Substitutions in a minibinder against a Streptomyces winged helix protein

The starting design is a 63-residue minibinder whose three helices sit against loops, strands and helices of its target, a winged helix DNA-binding domain-containing protein from Streptomyces. Nothing here is measured: all structures and outcomes come from a predictive model.

Target sequence: MARLTEYDERQAAGRLRVAITAFRWAVHAGIVPRADASKWTWSRAAVEAMDRDAVAAGLPGDPLSGRQAADRIAEALGTPNVPGEPTVVTAFVVRRFMAAGLLTELSGNPDGSLVHPSQVAEVCTRADLAELVAANAPLGPDQAAARLGVRRTDWDHMVRLGWVTPAEWREVQFGTSRAGAVDVPLYRAAEVDALPAAHPEVDWSALRAVGKGRRSPLAMLGR

Starting design: MTPDERFVRDLKLAIEYYIEQEDWDEDDVVEFLDAFESAFGGKFRRELYDFGMEFLRRWRARR

Structure prediction before any mutation:
């Protein structure tokens, strides 16, 4: 076989005959050095010097899925996720922890949510865990409006004005056709809660008092 | 059929479609229900969850 002069993470994992998840953990945990050839690649010499057995030993079993991680976080809070009941800690929260650097995504996929069980255990010991979970709770548009005490039309104007941006989008399909699907924005609870303080120019008391069917006071902003 | 009955039927059809055509597992069903609840409320969550889990069990047993 031809030998590469540089390896990306999938090529390096392949060369070592380890799973990509074990390799990505090994980089994070310092079991192998960071990329030396470019930002994202290792020289052949670096890969040849890696200790395959140490890499494999760093993640001896399967990583947790985002749902499995969420379940453990919910248990740590004393409010376990119960099958069939509303989910207390969702995989959305786990993805927000990854975006914040509290958890390391191990699959290498843009949509991935595989995490090391020891890292989840460490997160679960944090004194501020409940606050982090609450700050990262997912809200849809109707929930965000309700949380602020405003109408949905007021919320839609805040989004139009760029005051808030979704953390992710979820496709929701009604029936059997993708043609009937809609993309639902999901927002972080902390960002929704921050809007009144971020926009003191708005008379929030007056906004919340506007009756059903009346034009939003926000409609004329940002013309 | 009432609007609620139609709503539940359409969501059950969506869950069946995704399980059959896109290999959704239990986690996918739960994430769908979580996103749906975030957008539209959770009035039918238990019924849809029980349906999805039973459909998954039967689907896998027939393979």
């Amino acid at each position: 076989m031809a030998r590469l002069t540089e390896y990306d993470e999938r090529q390096a994992a392949g060369r070592l005959r380890v799973a990509i998840t074990a390799f990505r953990w090994a980089v994070h945990a310092g079991i192998v050095p960071r990329a030396d050839a470019s930002k994202w690649t290792w020289s052949r010499a670096a890969v040849e010097a890696m200790d395959r057995d140490a890499v494999a030993a760093g993640l001896p079993g399967d990583p947790l899925s985002g749902r499995q991680a969420a379940d453990r976080i919910a248990e740590a809070l004393g409010t376990p996720n119960v099958p069939g009941e509303p989910t207390v800690v969702t995989a959305f929260v786990v993805r927000r922890f990854m975006a914040a650097g509290l958890l390391t995504e191990l699959s290498g996929n843009p949509d991935g949510s595989l995490v090391h069980p020891s890292q989840v255990a460490e997160v679960c010991t944090r004194a501020d865990l409940a606050e982090l979970v609450a700050a990262n709770a997912p809200l849809g548009p109707d929930q965000a409006a309700a949380r602020l005490g405003v109408r949905r039309t007021d919320w839609d104007h805040m989004v139009r004005l760029g005051w808030v941006t979704p953390a992710e989008w979820r496709e929701v399909q009604f029936g059997t056709s993708r043609a009937g699907a809609v993309d639902v924005p999901l927002y972080r609870a902390a960002e929704v809660d921050a809007l009144p303080a971020a926009h003191p120019e708005v008379d929030w008391s007056a906004l919340r008092a506007v009756g059903k069917g009346r034009r939003s006071p926000l409609a004329m902003l940002g013309r | 059929m009432t609007p609620d009955e139609r709503f539940v039927r359409d969501l059950k059809l969506a869950i069946e479609y995704y399980i059959e055509q896109e290999d959704w597992d239990e986690d996918d069903v739960v994430e769908f229900l979580d996103a749906f609840e975030s957008a539209f409320g959770g009035k039918f969550r238990r019924e849809l969850y029980d349906f999805g889990m039973e459909f998954l069990r039967r689907w896998r047993a027939r393979r």

Binder helix 1 lies along the target loop from Q173 to T176. Helix 2 meets target residues including R67, T87, R95, V172 and V184, while helix 3 rests on the target loop from P83 to T87. Every variant makes substitutions in the template, meaning the best binder so far, which at first is the starting design.

Problem 1. Binder E31, in helix 2, forms salt bridges with target R95 and R170. Would E31Y be worth keeping for binding?

Solution. No, predicted binding declines, and E31 stays. The model cannot place this variant with confidence. A likely reason is that a neutral, bulky ring cannot replace a negative charge beside arginines.

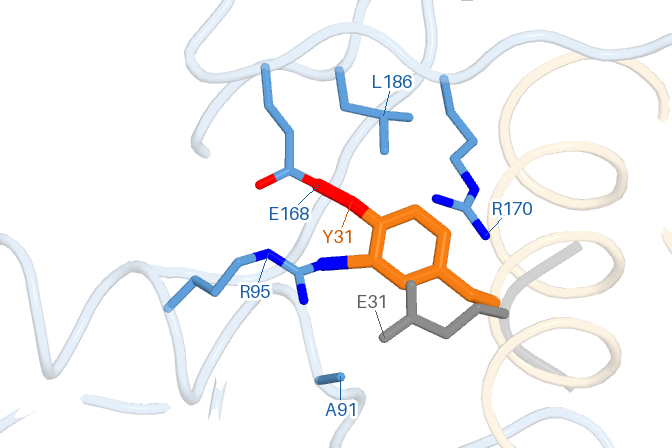
E31Y near target R95 and R170, with the old side chain gray, the new one orange and target residues blue. The close-ups each come from a single predicted structure, whose polar contacts are dashed; the text goes by what most predictions agree on, which may be fewer bonds.

Problem 2. Binder R45, in helix 3, lies against target E85 and P86 and hydrogen-bonds to T87 and the E85 backbone. Does R45D favour or disfavour binding?

Solution. It disfavours binding in the model and is dropped. No reliable arrangement emerges. Aspartate is probably too short to reach the loop, and target E85 may repel it.

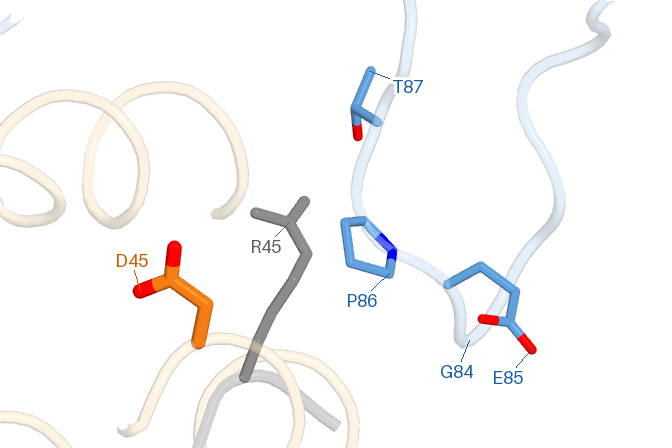
R45D beside target G84, E85, P86 and T87.

Problem 3. Binder F32, in helix 2, rests on target V172. Does F32Y leave binding better or worse than the template's?

Solution. Better, by prediction, so Y32 enters the template. It hydrogen-bonds to the backbone of target Q173. The added hydroxyl plausibly anchors the ring to a polar group that phenylalanine cannot satisfy.

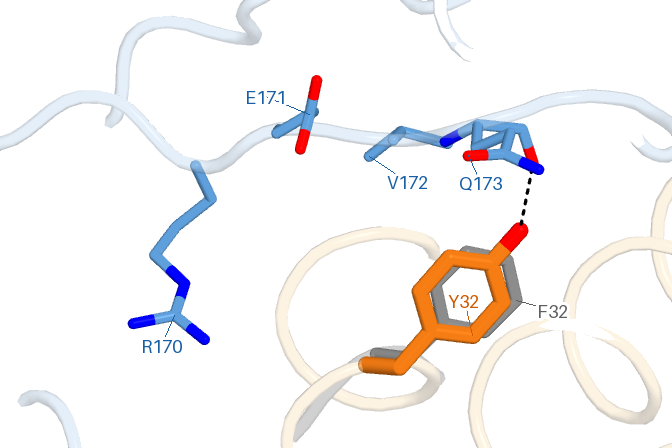
F32Y with target R170, E171, V172 and Q173.

Problem 4. Binder D34, in helix 2, hydrogen-bonds to target T87 and presses against T87 and T90. How would D34S change the interaction?

Solution. It is expected to weaken it, and D34 remains. The variant's position on the target is uncertain. Serine can form hydrogen bonds but may lack the reach or charge that suits these threonines.

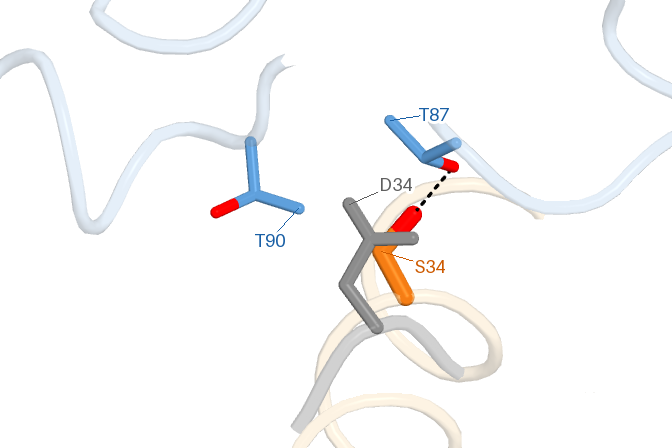
D34S next to target T87 and T90.

Problem 5. Binder R45 hydrogen-bonds to target T87 and the E85 backbone. True or false: does R45F strengthen binding?

Solution. False; predicted binding is essentially unchanged, and the template keeps R45. The ring lies across target G84, E85 and P86, and that packing seems to compensate for the lost hydrogen bonds.

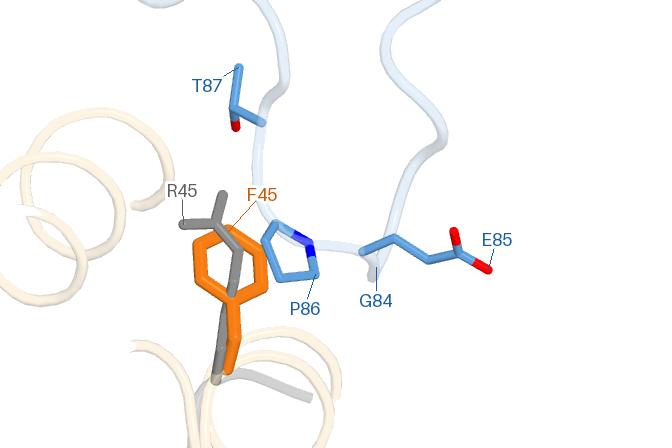
R45F at the target loop from G84 to T87.

Problem 6. Binder S38, in helix 2, touches target P138 and shares a backbone hydrogen bond with G140. Does the S38L variant outperform the template?

Solution. Yes, it outperforms in modelled binding and becomes the template. Leucine settles against target F92 and L186, while binder F40 shifts from target V184 to V182. Covering this nonpolar patch probably outweighs losing the backbone bond.

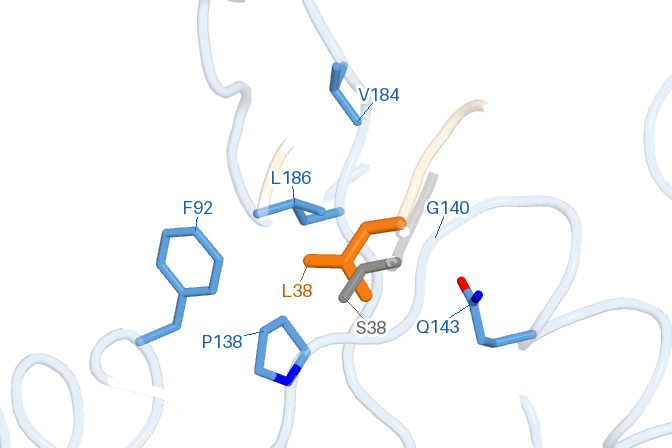
S38L among target F92, P138, G140 and L186.

Problem 7. Binder F7, in helix 1, leans on target F174. Would F7D be worth keeping?

Solution. Not especially; computed binding barely changes, so F7 stays. Aspartate makes no lasting target contact, and binder F36 loses its contact with target V172. The ring at position 7 appears dispensable, perhaps because other binder residues also cover F174.

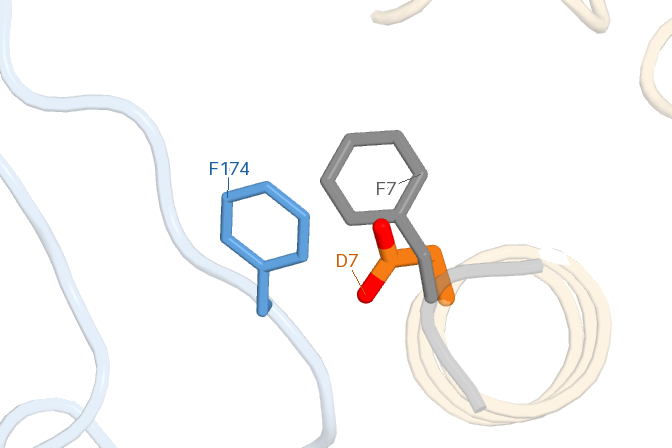
F7D beside target F174.

Problem 8. Binder R45 touches target E85 and hydrogen-bonds to its backbone and to T87. Does R45G favour or disfavour binding?

Solution. It disfavours predicted binding and is set aside. Glycine has no steady hold on the target. Together with the aspartate and phenylalanine variants, this suggests that the position needs a side chain large enough to reach the loop.

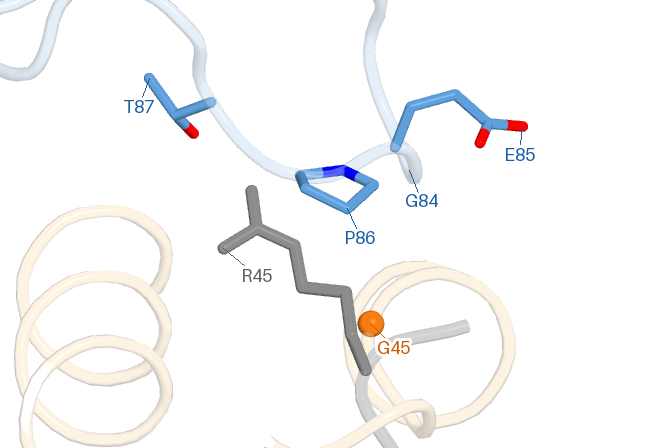
R45G with target E85, P86 and T87.

Problem 9. Binder F36, in helix 2, contacts target V172 and F174, while binder R45 engages target E85 and T87. Do F36V and R45F together leave binding better or worse?

Solution. Better, the model predicts, and both are carried forward. F45 covers target G84, E85 and P86, while V36 only grazes V172. Binder A14 and D34 lose their packing against target G175 and T87, respectively. These contacts do not explain the gain. R45F alone makes little difference on an earlier template and F36V is not isolated, so the credit belongs to the pair.

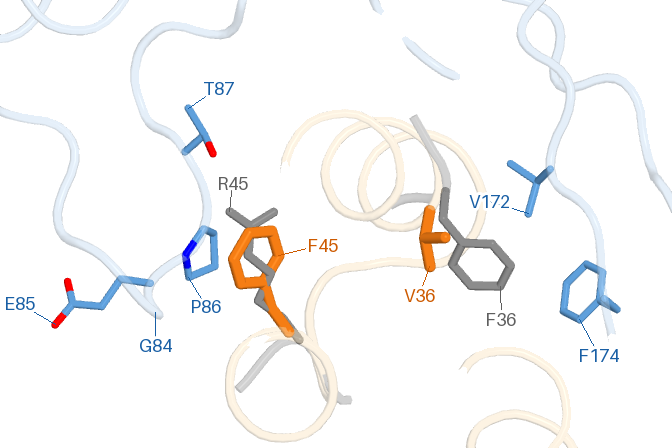
R45F and F36V with target G84 to T87, V172 and F174.

Problem 10. Binder Y18, in helix 1, lies against target Q173 and hydrogen-bonds to it. How would Y18N change the interaction?

Solution. It is predicted to strengthen it, and N18 joins the template. Asparagine keeps a hydrogen bond to Q173 without the packing. A compact amide may fit this polar spot more easily, though the contacts leave the reason open.

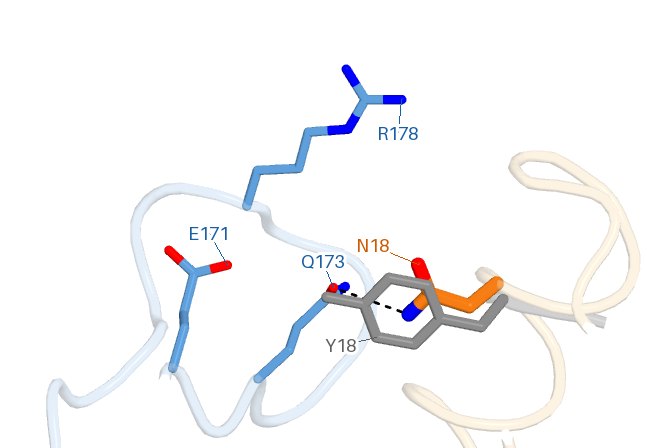
Y18N near target E171, Q173 and R178.

Problem 11. Binder F40, in helix 2, sits on target V172 and F174. True or false: does F40V strengthen binding?

Solution. False; modelled binding gets weaker, and F40 is retained. Valine merely brushes target D142, and binder E37 loses contact with target P86. The smaller side chain presumably leaves the hydrophobic surface poorly covered.

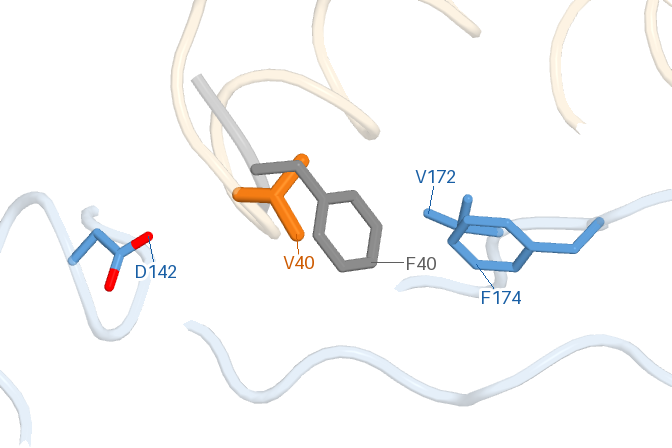
F40V with target D142, V172 and F174.

Problem 12. Binder D27, in helix 2, hydrogen-bonds to target S65 and lies against R67, with which it forms a salt bridge. Does the D27E variant outperform the template?

Solution. No, they are predicted to bind alike, so D27 stays. Glutamate keeps the hydrogen bond and packing but loses the salt bridge, and binder V30 parts from R67. Those lost contacts apparently contribute little.

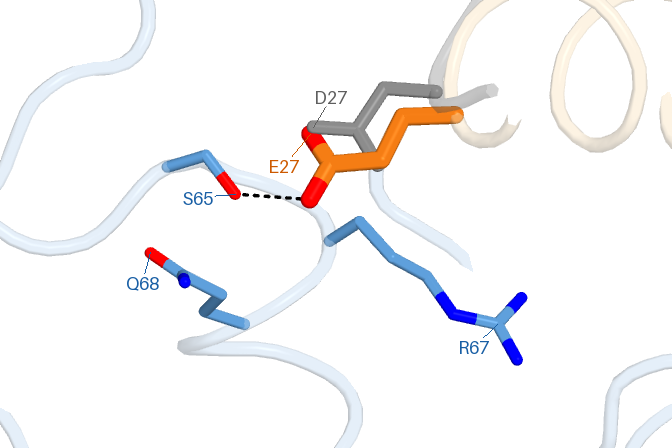
D27E beside target S65, R67 and Q68.

Problem 13. Binder A39, in helix 2, rests against target V184. Would A39G be worth keeping?

Solution. Yes, predicted binding improves, and the template takes G39. Glycine scarcely reaches V184, binder F40 gains contact with target V182, and binder A14 loses contact with target F174. Although glycine usually destabilises helices, removing the methyl group may give the neighbouring ring room to settle.

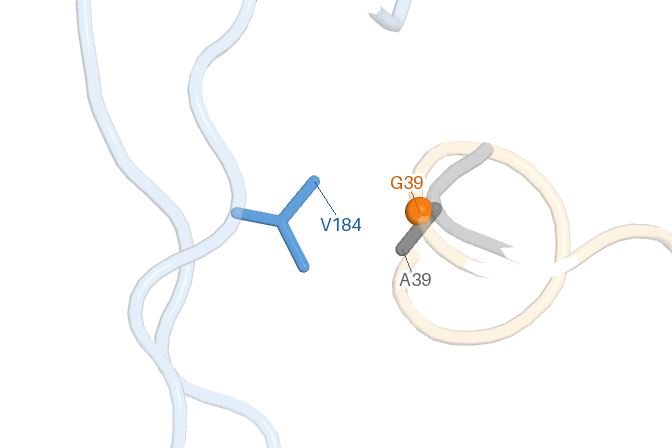
A39G next to target V184.

Problem 14. Binder A35, in helix 2, lightly touches target F92, R170, V172 and V184, and binder F45 covers target G84, E85 and P86. Do A35T and F45Y together favour or disfavour binding?

Solution. They do neither in the prediction, and the template stands. T35 fits against R170, V172 and V184, while Y45 keeps the loop contacts and adds a hydrogen bond to target T87. The cost of stripping water from the new hydroxyls may cancel these gains, or the substitutions may offset each other.

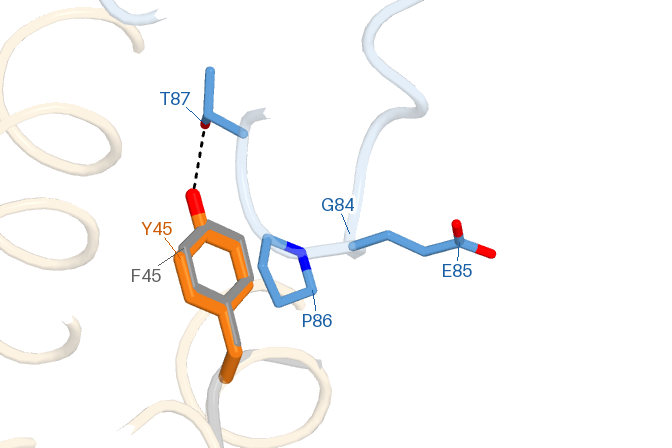
F45Y with target G84, E85, P86 and T87.

Problem 15. Binder L11, in helix 1, contacts target F174. Does L11P leave binding better or worse?

Solution. Worse, as computed, so L11 remains. Proline still touches F174. Binder Y32 and F40 gain packing against target Q173 and V184, respectively, while binder V36 and E37 lose theirs against V172 and P86. Proline lacks a backbone amide hydrogen and probably distorts the helix.

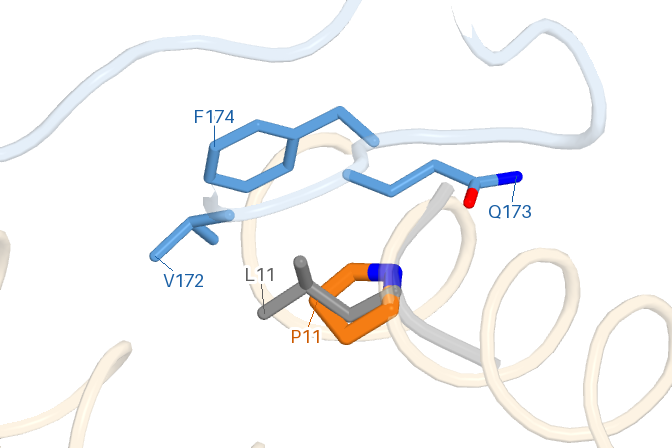
L11P near target V172, Q173 and F174.

Problem 16. In helix 1, binder D10 touches target F174 and shares a backbone hydrogen bond with G175, while binder A14 rests on target Q173. How would D10I with A14G change the interaction?

Solution. The pair is expected to weaken it, and neither is kept. I10 preserves the aspartate's contacts, but G14 only skims Q173 and G175, and binder N18 loses its hydrogen bond to Q173. Glycine may loosen the helix, though either substitution could be responsible.

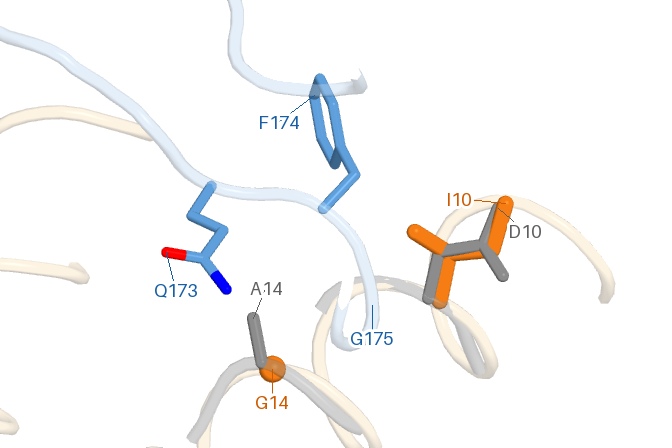
D10I and A14G along target Q173, F174 and G175.

Problem 17. Binder L11 lies against target F174. Does the L11F variant outperform the template?

Solution. No, it underperforms in predicted binding, and leucine stays. The ring reaches target V172 as well as F174, and binder A14 gains a backbone hydrogen bond with target G175. However, binder V36, E37 and F40 lose contact with target V172, P86 and V182, respectively. The extra bulk may displace helix 2.

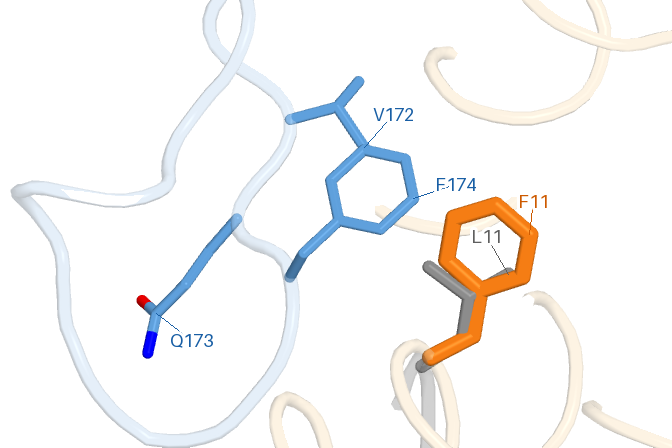
L11F with target V172, Q173 and F174.

The best design overall is the variant from Problem 13, carrying Y18N, F32Y, F36V, S38L, A39G and R45F. It is predicted to bind far better than the starting design, and its interface is modelled with confidence.

Final design: MTPDERFVRDLKLAIEYNIEQEDWDEDDVVEYLDAVELGFGGKFFRELYDFGMEFLRRWRARR

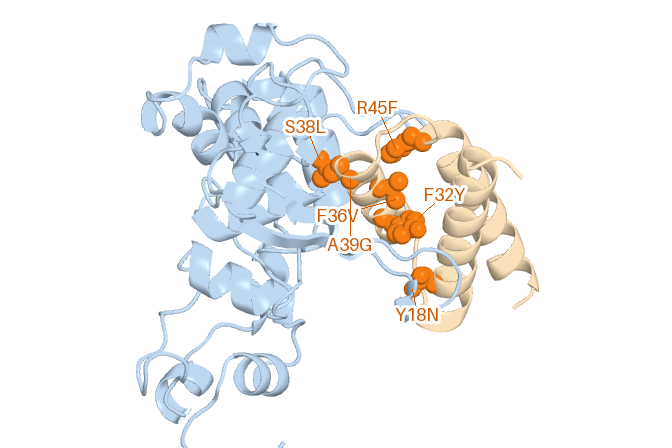
The whole final complex, with the target pale blue, the binder pale orange and side chains that differ from the start as orange spheres.

Against this target, the predictions favour a binder whose helix 2 combines hydrophobic packing with polar anchors. Leucine at 38 covers target F92, P138 and L186, and phenylalanine at 40 covers target V172, F174 and V182, with glycine preferred to alanine between them. Glutamate at 31 pairs with target R95, tyrosine at 32 bonds to the Q173 backbone, and aspartate at 34 bonds to T87.

On binder helix 1, they favour leucine at 11 against target F174 and asparagine at 18 beside Q173. On helix 3, position 45 needs a large side chain against the target loop around E85, and phenylalanine there combined with valine at 36 fares best. Binder positions 7 and 27 tolerate the substitutions tried.

The predictions argue against replacing the acids at 31 and 34 with tyrosine and serine, respectively, shrinking 40 to valine, or cutting 45 down to aspartate or glycine. They also disfavour proline or phenylalanine at 11, and D10I combined with A14G. A side chain's fit with its neighbours appears to matter more than simply adding contacts.